Interviewer: The target is a bacterial kinase inhibitor, with this sequence: MIITSPGFTHNAMIPSRYTCQGEDINPPLQISDLPLGAKSLVLINDDPDAPGMTWDHWVVYNIAPTEKIEEDSVPGLQGKNSWGRNDYGGPCPPSGTHRYFFKLYALDIRLELKEGVRKKQVEDAMKGHILSEAILIGLYKKTKTAGE

The starting minibinder is: QTLKERILSAKNAREAIAVIKDFIERNKADIERLARAVEKSPKLRKEFEHAIFMFLQTIYANQGAPQEIRDKIFKEAAGALLNWVQETIEDLQ

Folding the sequences together gives this model.
Amino acid sequence: MIITSPGFTHNAMIPSRYTCQGEDINPPLQISDLPLGAKSLVLINDDPDAPGMTWDHWVVYNIAPTEKIEEDSVPGLQGKNSWGRNDYGGPCPPSGTHRYFFKLYALDIRLELKEGVRKKQVEDAMKGHILSEAILIGLYKKTKTAGE
Amino acid sequence: QTLKERILSAKNAREAIAVIKDFIERNKADIERLARAVEKSPKLRKEFEHAIFMFLQTIYANQGAPQEIRDKIFKEAAGALLNWVQETIEDLQ
Repeated sequence: MIITSPGFTHNAMIPSRYTCQGEDINPPLQISDLPLGAKSLVLINDDPDAPGMTWDHWVVYNIAPTEKIEEDSVPGLQGKNSWGRNDYGGPCPPSGTHRYFFKLYALDIRLELKEGVRKKQVEDAMKGHILSEAILIGLYKKTKTAGE
Repeated sequence: QTLKERILSAKNAREAIAVIKDFIERNKADIERLARAVEKSPKLRKEFEHAIFMFLQTIYANQGAPQEIRDKIFKEAAGALLNWVQETIEDLQ
């Protein structure tokens, strides 16, 4: 299984459109080589480079098997991010360049979880059900804001 | 030496706070200009609010850690926040 984006390449800068300095919407994603028997997908976007914790940006589960996640969309049930919201929050690093991991999992079940659970609950529920995994990494650094 | 580097070089959270207070006192006019810019710009306001929230959540999430870890995390989180402040002041020049 492979995850890519038409918006940025692996280990490249995420366009500001998908960040707090732009429209703050989820990027478009493309998925290939989905495993046979996949019943649902899980997508977790997080930042391990935040001081003192991993910052959860997007937690999505029970996504119907698909090859495309459109920008600015809700492809499944949404969990609670580190802002305490059930949505996507884009890159907004106050200092330096951070790595943003788009982690995709194909599961042989649908999860029996309500909307608004946290990342750990999704991860615990996936154990023993993961058919395949894929990772896309984007980078972001705050751009200059003066005169804008 | 950047403000972030000065904060990270402090011995503990108390000394890092002293560095931050000195910066504020020496840069009152720039801080006031930043405050006005944040009031007028939805983009800067969003960035500022995210930086503050990330700082507060990081401190809260680690409040049960040993003092040495809390001091390190405070310096890192405050350093990131004040880096945003200093860079934004420079961008407004």

Designer: All the structures and binding outcomes here are computed rather than measured.

Interviewer: In helix 4, the binder's Asp91 lies against the target's Lys144 and hydrogen-bonds to the backbone of Thr145. Is Asp91His predicted to improve binding?

Designer: No, it makes predicted binding worse. Histidine still touches Lys144, but the hydrogen bond goes, even as the binder's Glu47 gains a salt bridge to the target's Lys142. A negative charge probably suits this lysine-rich stretch better.

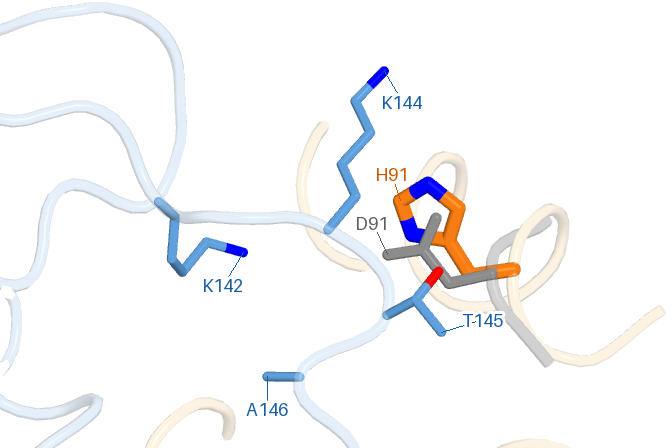
Asp91His near the target's Lys142, Lys144 and Thr145, with the old side chain gray, the new one orange and target residues blue. Dashes in these pictures mark polar contacts in a single prediction; the description keeps to bonds found in a majority of the models.

Interviewer: Back on the starting design, take Asp91Leu with Ile73Gln, also in helix 4, where the isoleucine meets the target's Gly52. Would the modelled complex be more or less stable?

Designer: Far less stable, with no reliable placement of the binder. Leucine removes the charge near the lysines, and glutamine makes a hydrophobic contact polar. Either could be responsible.

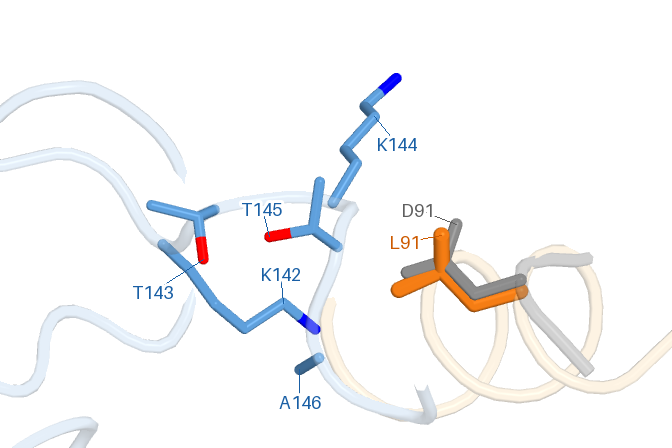
Asp91Leu beside the target's Lys142 through Ala146.

Interviewer: The binder's Glu76, in helix 4, only grazes the target's Pro51. Give me a call on Glu76Trp: keep, cut or indifferent?

Designer: Cut; predicted binding worsens greatly. Tryptophan does reach the target's Pro51 and Gly52, so added contact is no guarantee. Its rigid bulk may sit awkwardly against that loop.

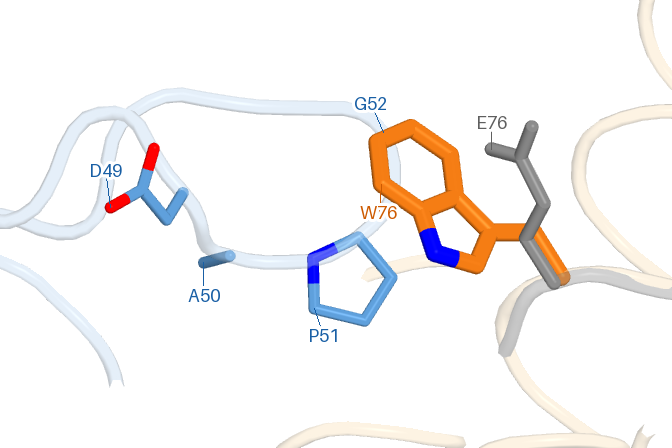
Glu76Trp beside the target's Asp49 through Gly52.

Interviewer: From helix 1, the binder's Lys4 hydrogen-bonds to the target's Ser95. Does Lys4Arg weaken predicted binding?

Designer: No, it is about unchanged, so lysine stays. Arginine only brushes Ser95, suggesting the original bond matters little. The binder's Asp91 also loses its backbone hydrogen bond, so that loss alone may not explain the Asp91His result.

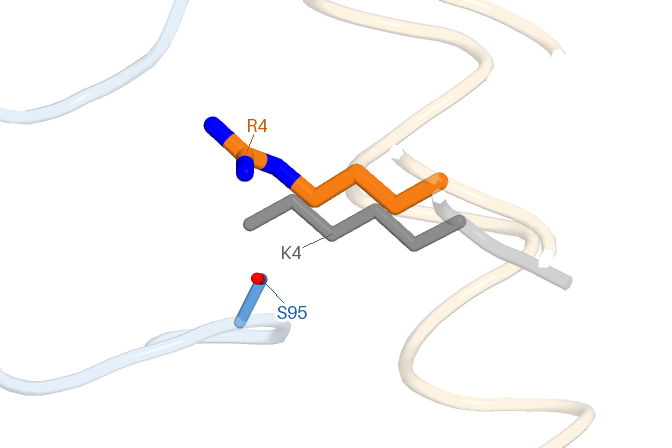
Lys4Arg near the target's Ser95.

Interviewer: The binder's Ala51, in helix 3, is just within reach of the target's Pro94, as Glu87, in helix 4, is of the target's Lys142. Do Ala51Leu and Glu87Ile improve predicted binding?

Designer: No, they make it much worse. Isoleucine stays marginal, while leucine presses on the target's Cys92 and Pro94. The binder's Met54 loses Pro94, and its Leu44 and Lys46 lose contacts too. Leucine may be wedging helix 3 away, though the pair doesn't isolate it.

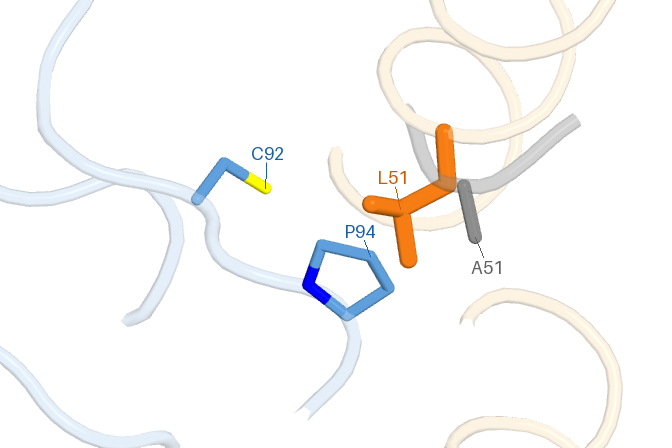
Ala51Leu beside the target's Cys92 and Pro94.

Interviewer: Suppose Glu76Arg and Glu87Phe go in, replacing those faint contacts with the target's Pro51 and Lys142. Is the modelled complex more or less stable?

Designer: About equally stable, so neither is kept. Arginine hardly meets Pro51, and phenylalanine spreads over the target's Lys142, Thr143 and Lys144. The binder's Glu47 gains its salt bridge, but Leu44 loses the target's Thr145 and Asn83 loses a hydrogen bond to the target's Ser95. Gains and losses may cancel.

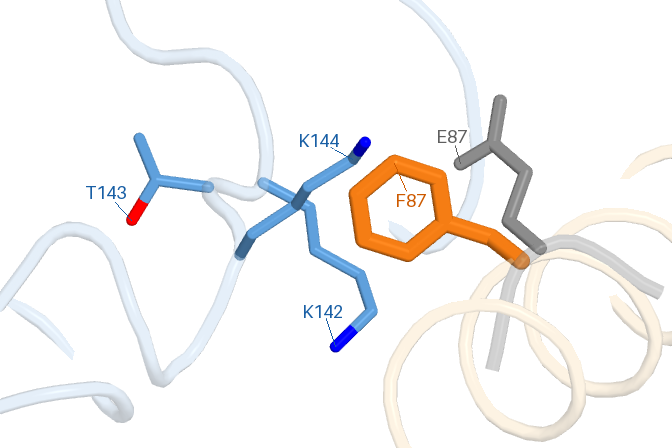
Glu87Phe beside the target's Lys142, Thr143 and Lys144.

Interviewer: The binder's Ala80, in helix 4, rests on the target's Pro94, which Ala51 skims. What is your call on Ala51Trp with Ala80Gln?

Designer: Cut; predicted binding is far worse, and no convincing complex forms. Both side chains grow toward the same proline. I suspect tryptophan, given the earlier design with leucine there, but glutamine could contribute.

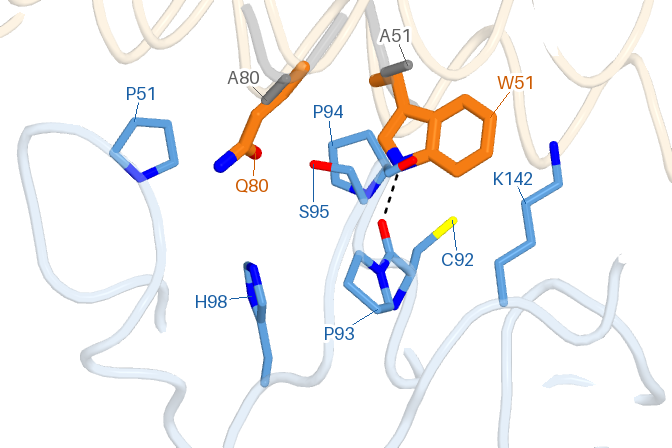
Ala80Gln and Ala51Trp around the target's Cys92, Pro93, Pro94 and Ser95.

Interviewer: In helix 3, the binder's Thr58 touches the target's Pro51 and hydrogen-bonds to its backbone. Ala77, in helix 4, sits at the edge of that proline. Do Thr58Lys and Ala77Leu weaken predicted binding?

Designer: Yes, greatly, and the binder's position becomes uncertain. Lysine removes a short hydroxyl donor, and both substitutions add bulk near Pro51. Crowding is plausible, but I can't divide the blame.

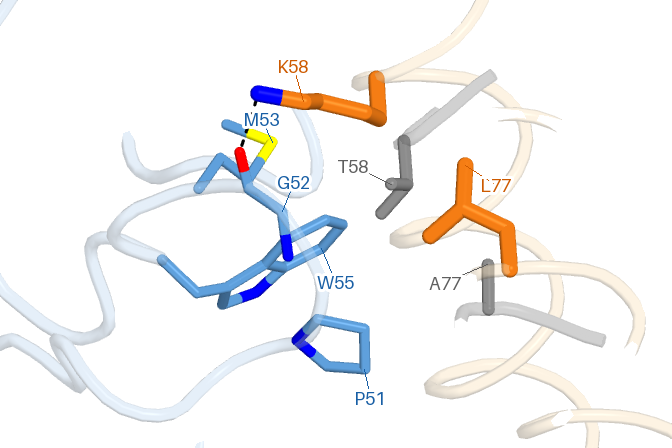
Thr58Lys and Ala77Leu near the target's Pro51, Gly52, Met53 and Trp55.

Interviewer: The binder's Phe53, in helix 3, lies against the target's Trp55 and Trp83. Does Phe53Arg improve predicted binding?

Designer: Yes, and this becomes the best design so far. Arginine retains both tryptophan contacts, and the binder's Gln57 gains a hydrogen bond to the backbone of the target's Ser82. Arginine's flat, positive tip can interact favorably with aromatic rings while tolerating water, which may explain the gain.

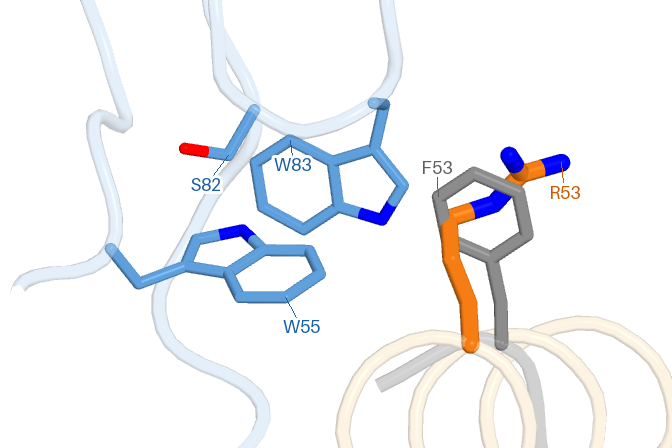
Phe53Arg beside the target's Trp55, Ser82 and Trp83.

Interviewer: With Arg53 in place, the binder's Lys4 touches and hydrogen-bonds to the target's Ser95, and Ala77 still just reaches the target's Pro51. Would Lys4Ile with Ala77Leu make the modelled complex more or less stable?

Designer: Much less stable, with no dependable binding arrangement. Ala77Leu now appears in two poor designs, which suggests little room there, though it is never tested alone.

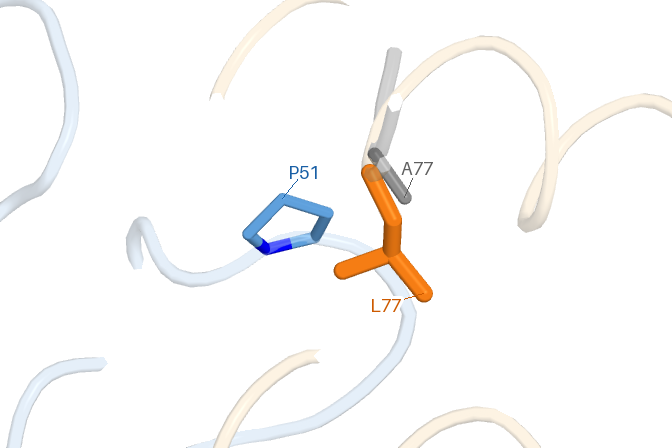
Ala77Leu near the target's Pro51.

Interviewer: In the best design so far, Lys43 in helix 3 grazes the target's Gln21, and Ala80 rests on the target's Pro94. Keep, cut or indifferent on Lys43Arg with Ala80Asp?

Designer: Keep; predicted binding improves, and both join Arg53. Arginine settles against Gln21, and aspartate contacts the target's Ser95 instead of Pro94. Both polar side chains plausibly suit their polar neighbors, but neither can be credited separately.

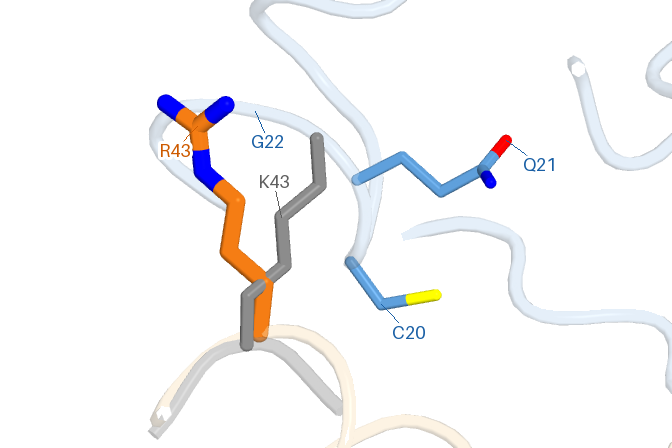
Lys43Arg beside the target's Cys20, Gln21 and Gly22.

Interviewer: Building on that, consider Thr58Ser and Asn83His. The threonine holds the target's Pro51, while the asparagine, in helix 4, hydrogen-bonds to the target's Ser95 and Pro94 backbone. Is predicted binding weaker?

Designer: No, stronger, making this the best design so far. Serine preserves the Pro51 contact and hydrogen bond, while histidine touches Ser95 without asparagine's bonds. The binder's Met54 and Ile73 now reach Pro51, and Gln57 reaches the target's Met53, although some contacts with the target's Cys20 and Trp83 go. Dropping threonine's methyl may let the Pro51 loop nestle closer, but histidine's share is unknown.

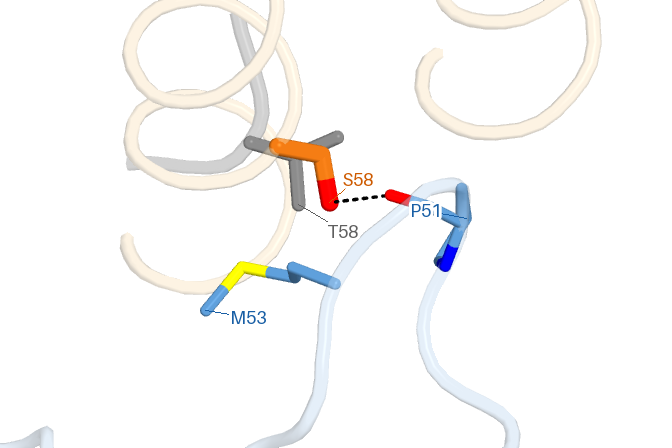
Thr58Ser beside the target's Pro51 and Met53.

Interviewer: In that design, Gln57 in helix 3 touches the target's Met53 and Trp55 and hydrogen-bonds to the Ser82 backbone. Does Gln57Leu improve predicted binding?

Designer: No, it is roughly neutral, so glutamine stays. Leucine covers the same hydrophobic residues, while the binder's Arg53 takes over the Ser82 bond and regains the target's Trp83. That likely compensates.

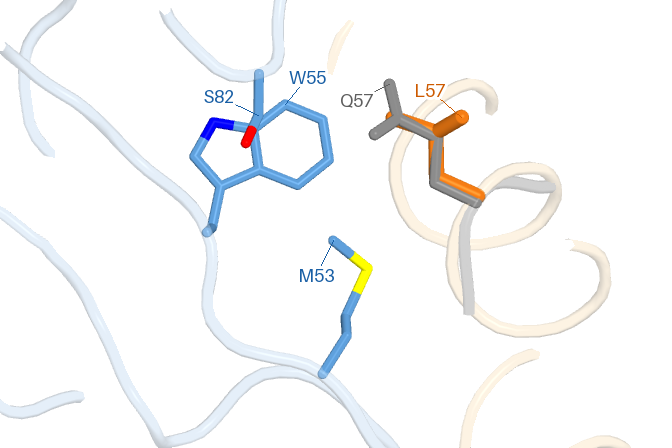
Gln57Leu beside the target's Met53, Trp55 and Ser82.

Interviewer: The binder's His50, in helix 3, sits against the target's Trp55, Trp83 and Cys92, hydrogen-bonding to the Cys92 backbone. With His50Asn, is the modelled complex more or less stable?

Designer: About equally stable, and histidine remains. Asparagine gives up Trp55 but still touches Cys92 and Trp83, and its hydrogen bond moves to Trp83. Nearby contacts shift both ways. The site seems to accept either polar side chain.

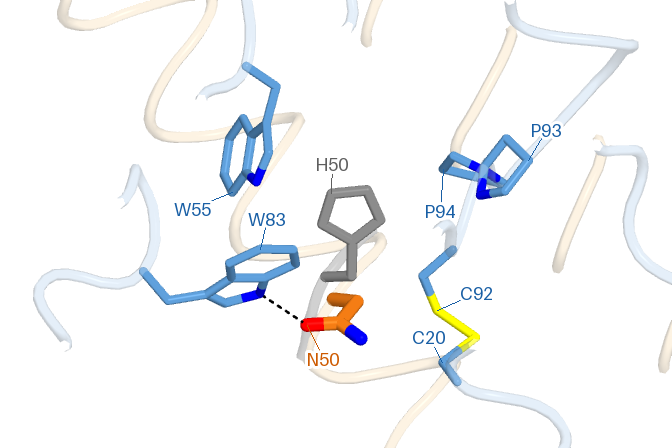
His50Asn among the target's Trp55, Trp83 and Cys92.

Interviewer: The binder's Ile52, in helix 3, has no consistent contact with the target. Your call on Ile52Leu?

Designer: Indifferent; predicted binding is flat, and it isn't kept. Leucine doesn't engage the target either. The binder's His50 gains a hydrogen bond to the target's Trp83, without evident benefit.

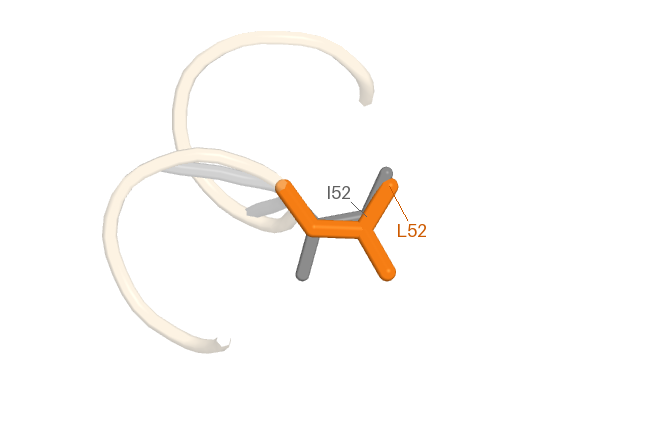
Ile52Leu, with no target residue close enough to be drawn.

Interviewer: In the best design so far, Ala51 now sits against the target's Pro94, and Glu76 against the target's Pro51. Do Ala51Phe and Glu76Phe weaken predicted binding?

Designer: Yes, by a wide margin, and the binder finds no clear seat. Both rings probably demand too much space. That fits the earlier designs with a larger residue at binder position 51 or tryptophan at 76, where flexible arginine was tolerated.

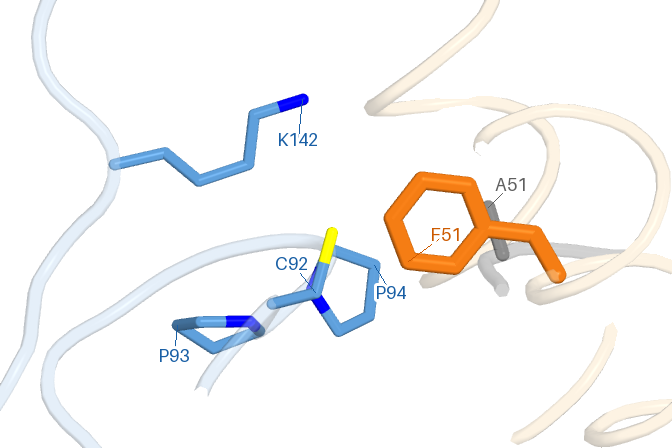
Ala51Phe near the target's Cys92, Pro93, Pro94 and Lys142.

Interviewer: The binder's Ile73 touches the target's Pro51 in the best design so far. Does Ile73Val improve predicted binding?

Designer: No, it is about neutral, so isoleucine stays. Valine only skims the target's Pro51 and Gly52, while the binder's Lys46 regains the target's Cys20. Close packing here appears dispensable, provided perhaps that the residue stays hydrophobic.

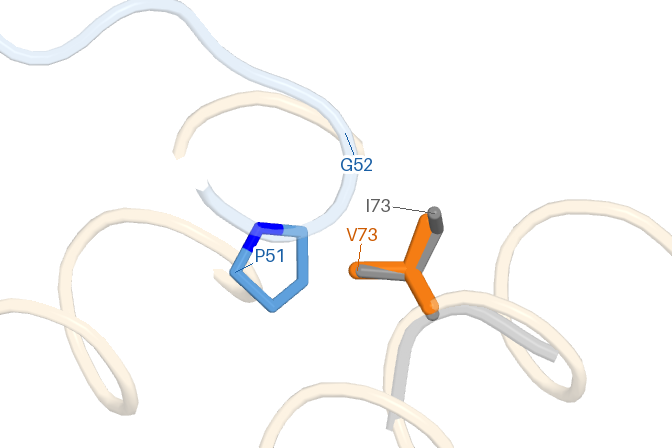
Ile73Val near the target's Pro51 and Gly52.

Interviewer: Which design is best overall?

Designer: The one carrying Lys43Arg, Phe53Arg, Thr58Ser, Ala80Asp and Asn83His. It is predicted to bind far better than the start, with a confidently modelled interface. Its sequence is: QTLKERILSAKNAREAIAVIKDFIERNKADIERLARAVEKSPRLRKEFEHAIRMFLQSIYANQGAPQEIRDKIFKEAAGDLLHWVQETIEDLQ

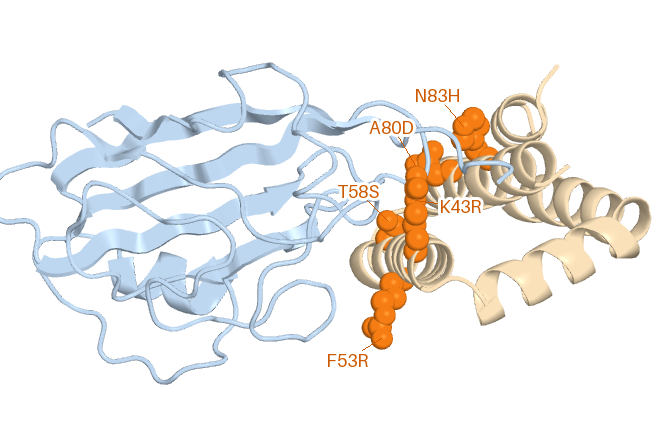
The final complex, with the target pale blue, the binder pale orange and side chains that differ from the start as orange spheres.

Interviewer: What does this target want from a binder?

Designer: The predictions favor helices 3 and 4 fitting closely around the target's Trp55, Trp83, Pro51 and Pro94. At the tryptophans, they favor arginine over phenylalanine at binder position 53, the only gain traced to a single substitution. Histidine or asparagine serves at 50, and glutamine or leucine at 57. The binder's Met54 and Trp84 supply hydrophobic contact, though neither is varied.

Along the target's Pro51 loop, they favor a small hydroxyl at binder position 58, bonding to the backbone as Asn62 does, and isoleucine or valine at 73. Around the edges, they favor the binder's Arg43 by the target's Gln21, and its Asp80 and His83 by the target's Ser95, each supported only as part of a pair. The binder's Lys46 and Glu47 form salt bridges with the target's Asp24 and Lys142, and its Asp91 is best retained near the target's Lys144.

The main thing to avoid is bulk against the prolines. Every design that enlarges the binder's Ala51 or Ala77, or puts an aromatic ring at 76, is predicted to bind far worse, although only Glu76Trp shows this on its own.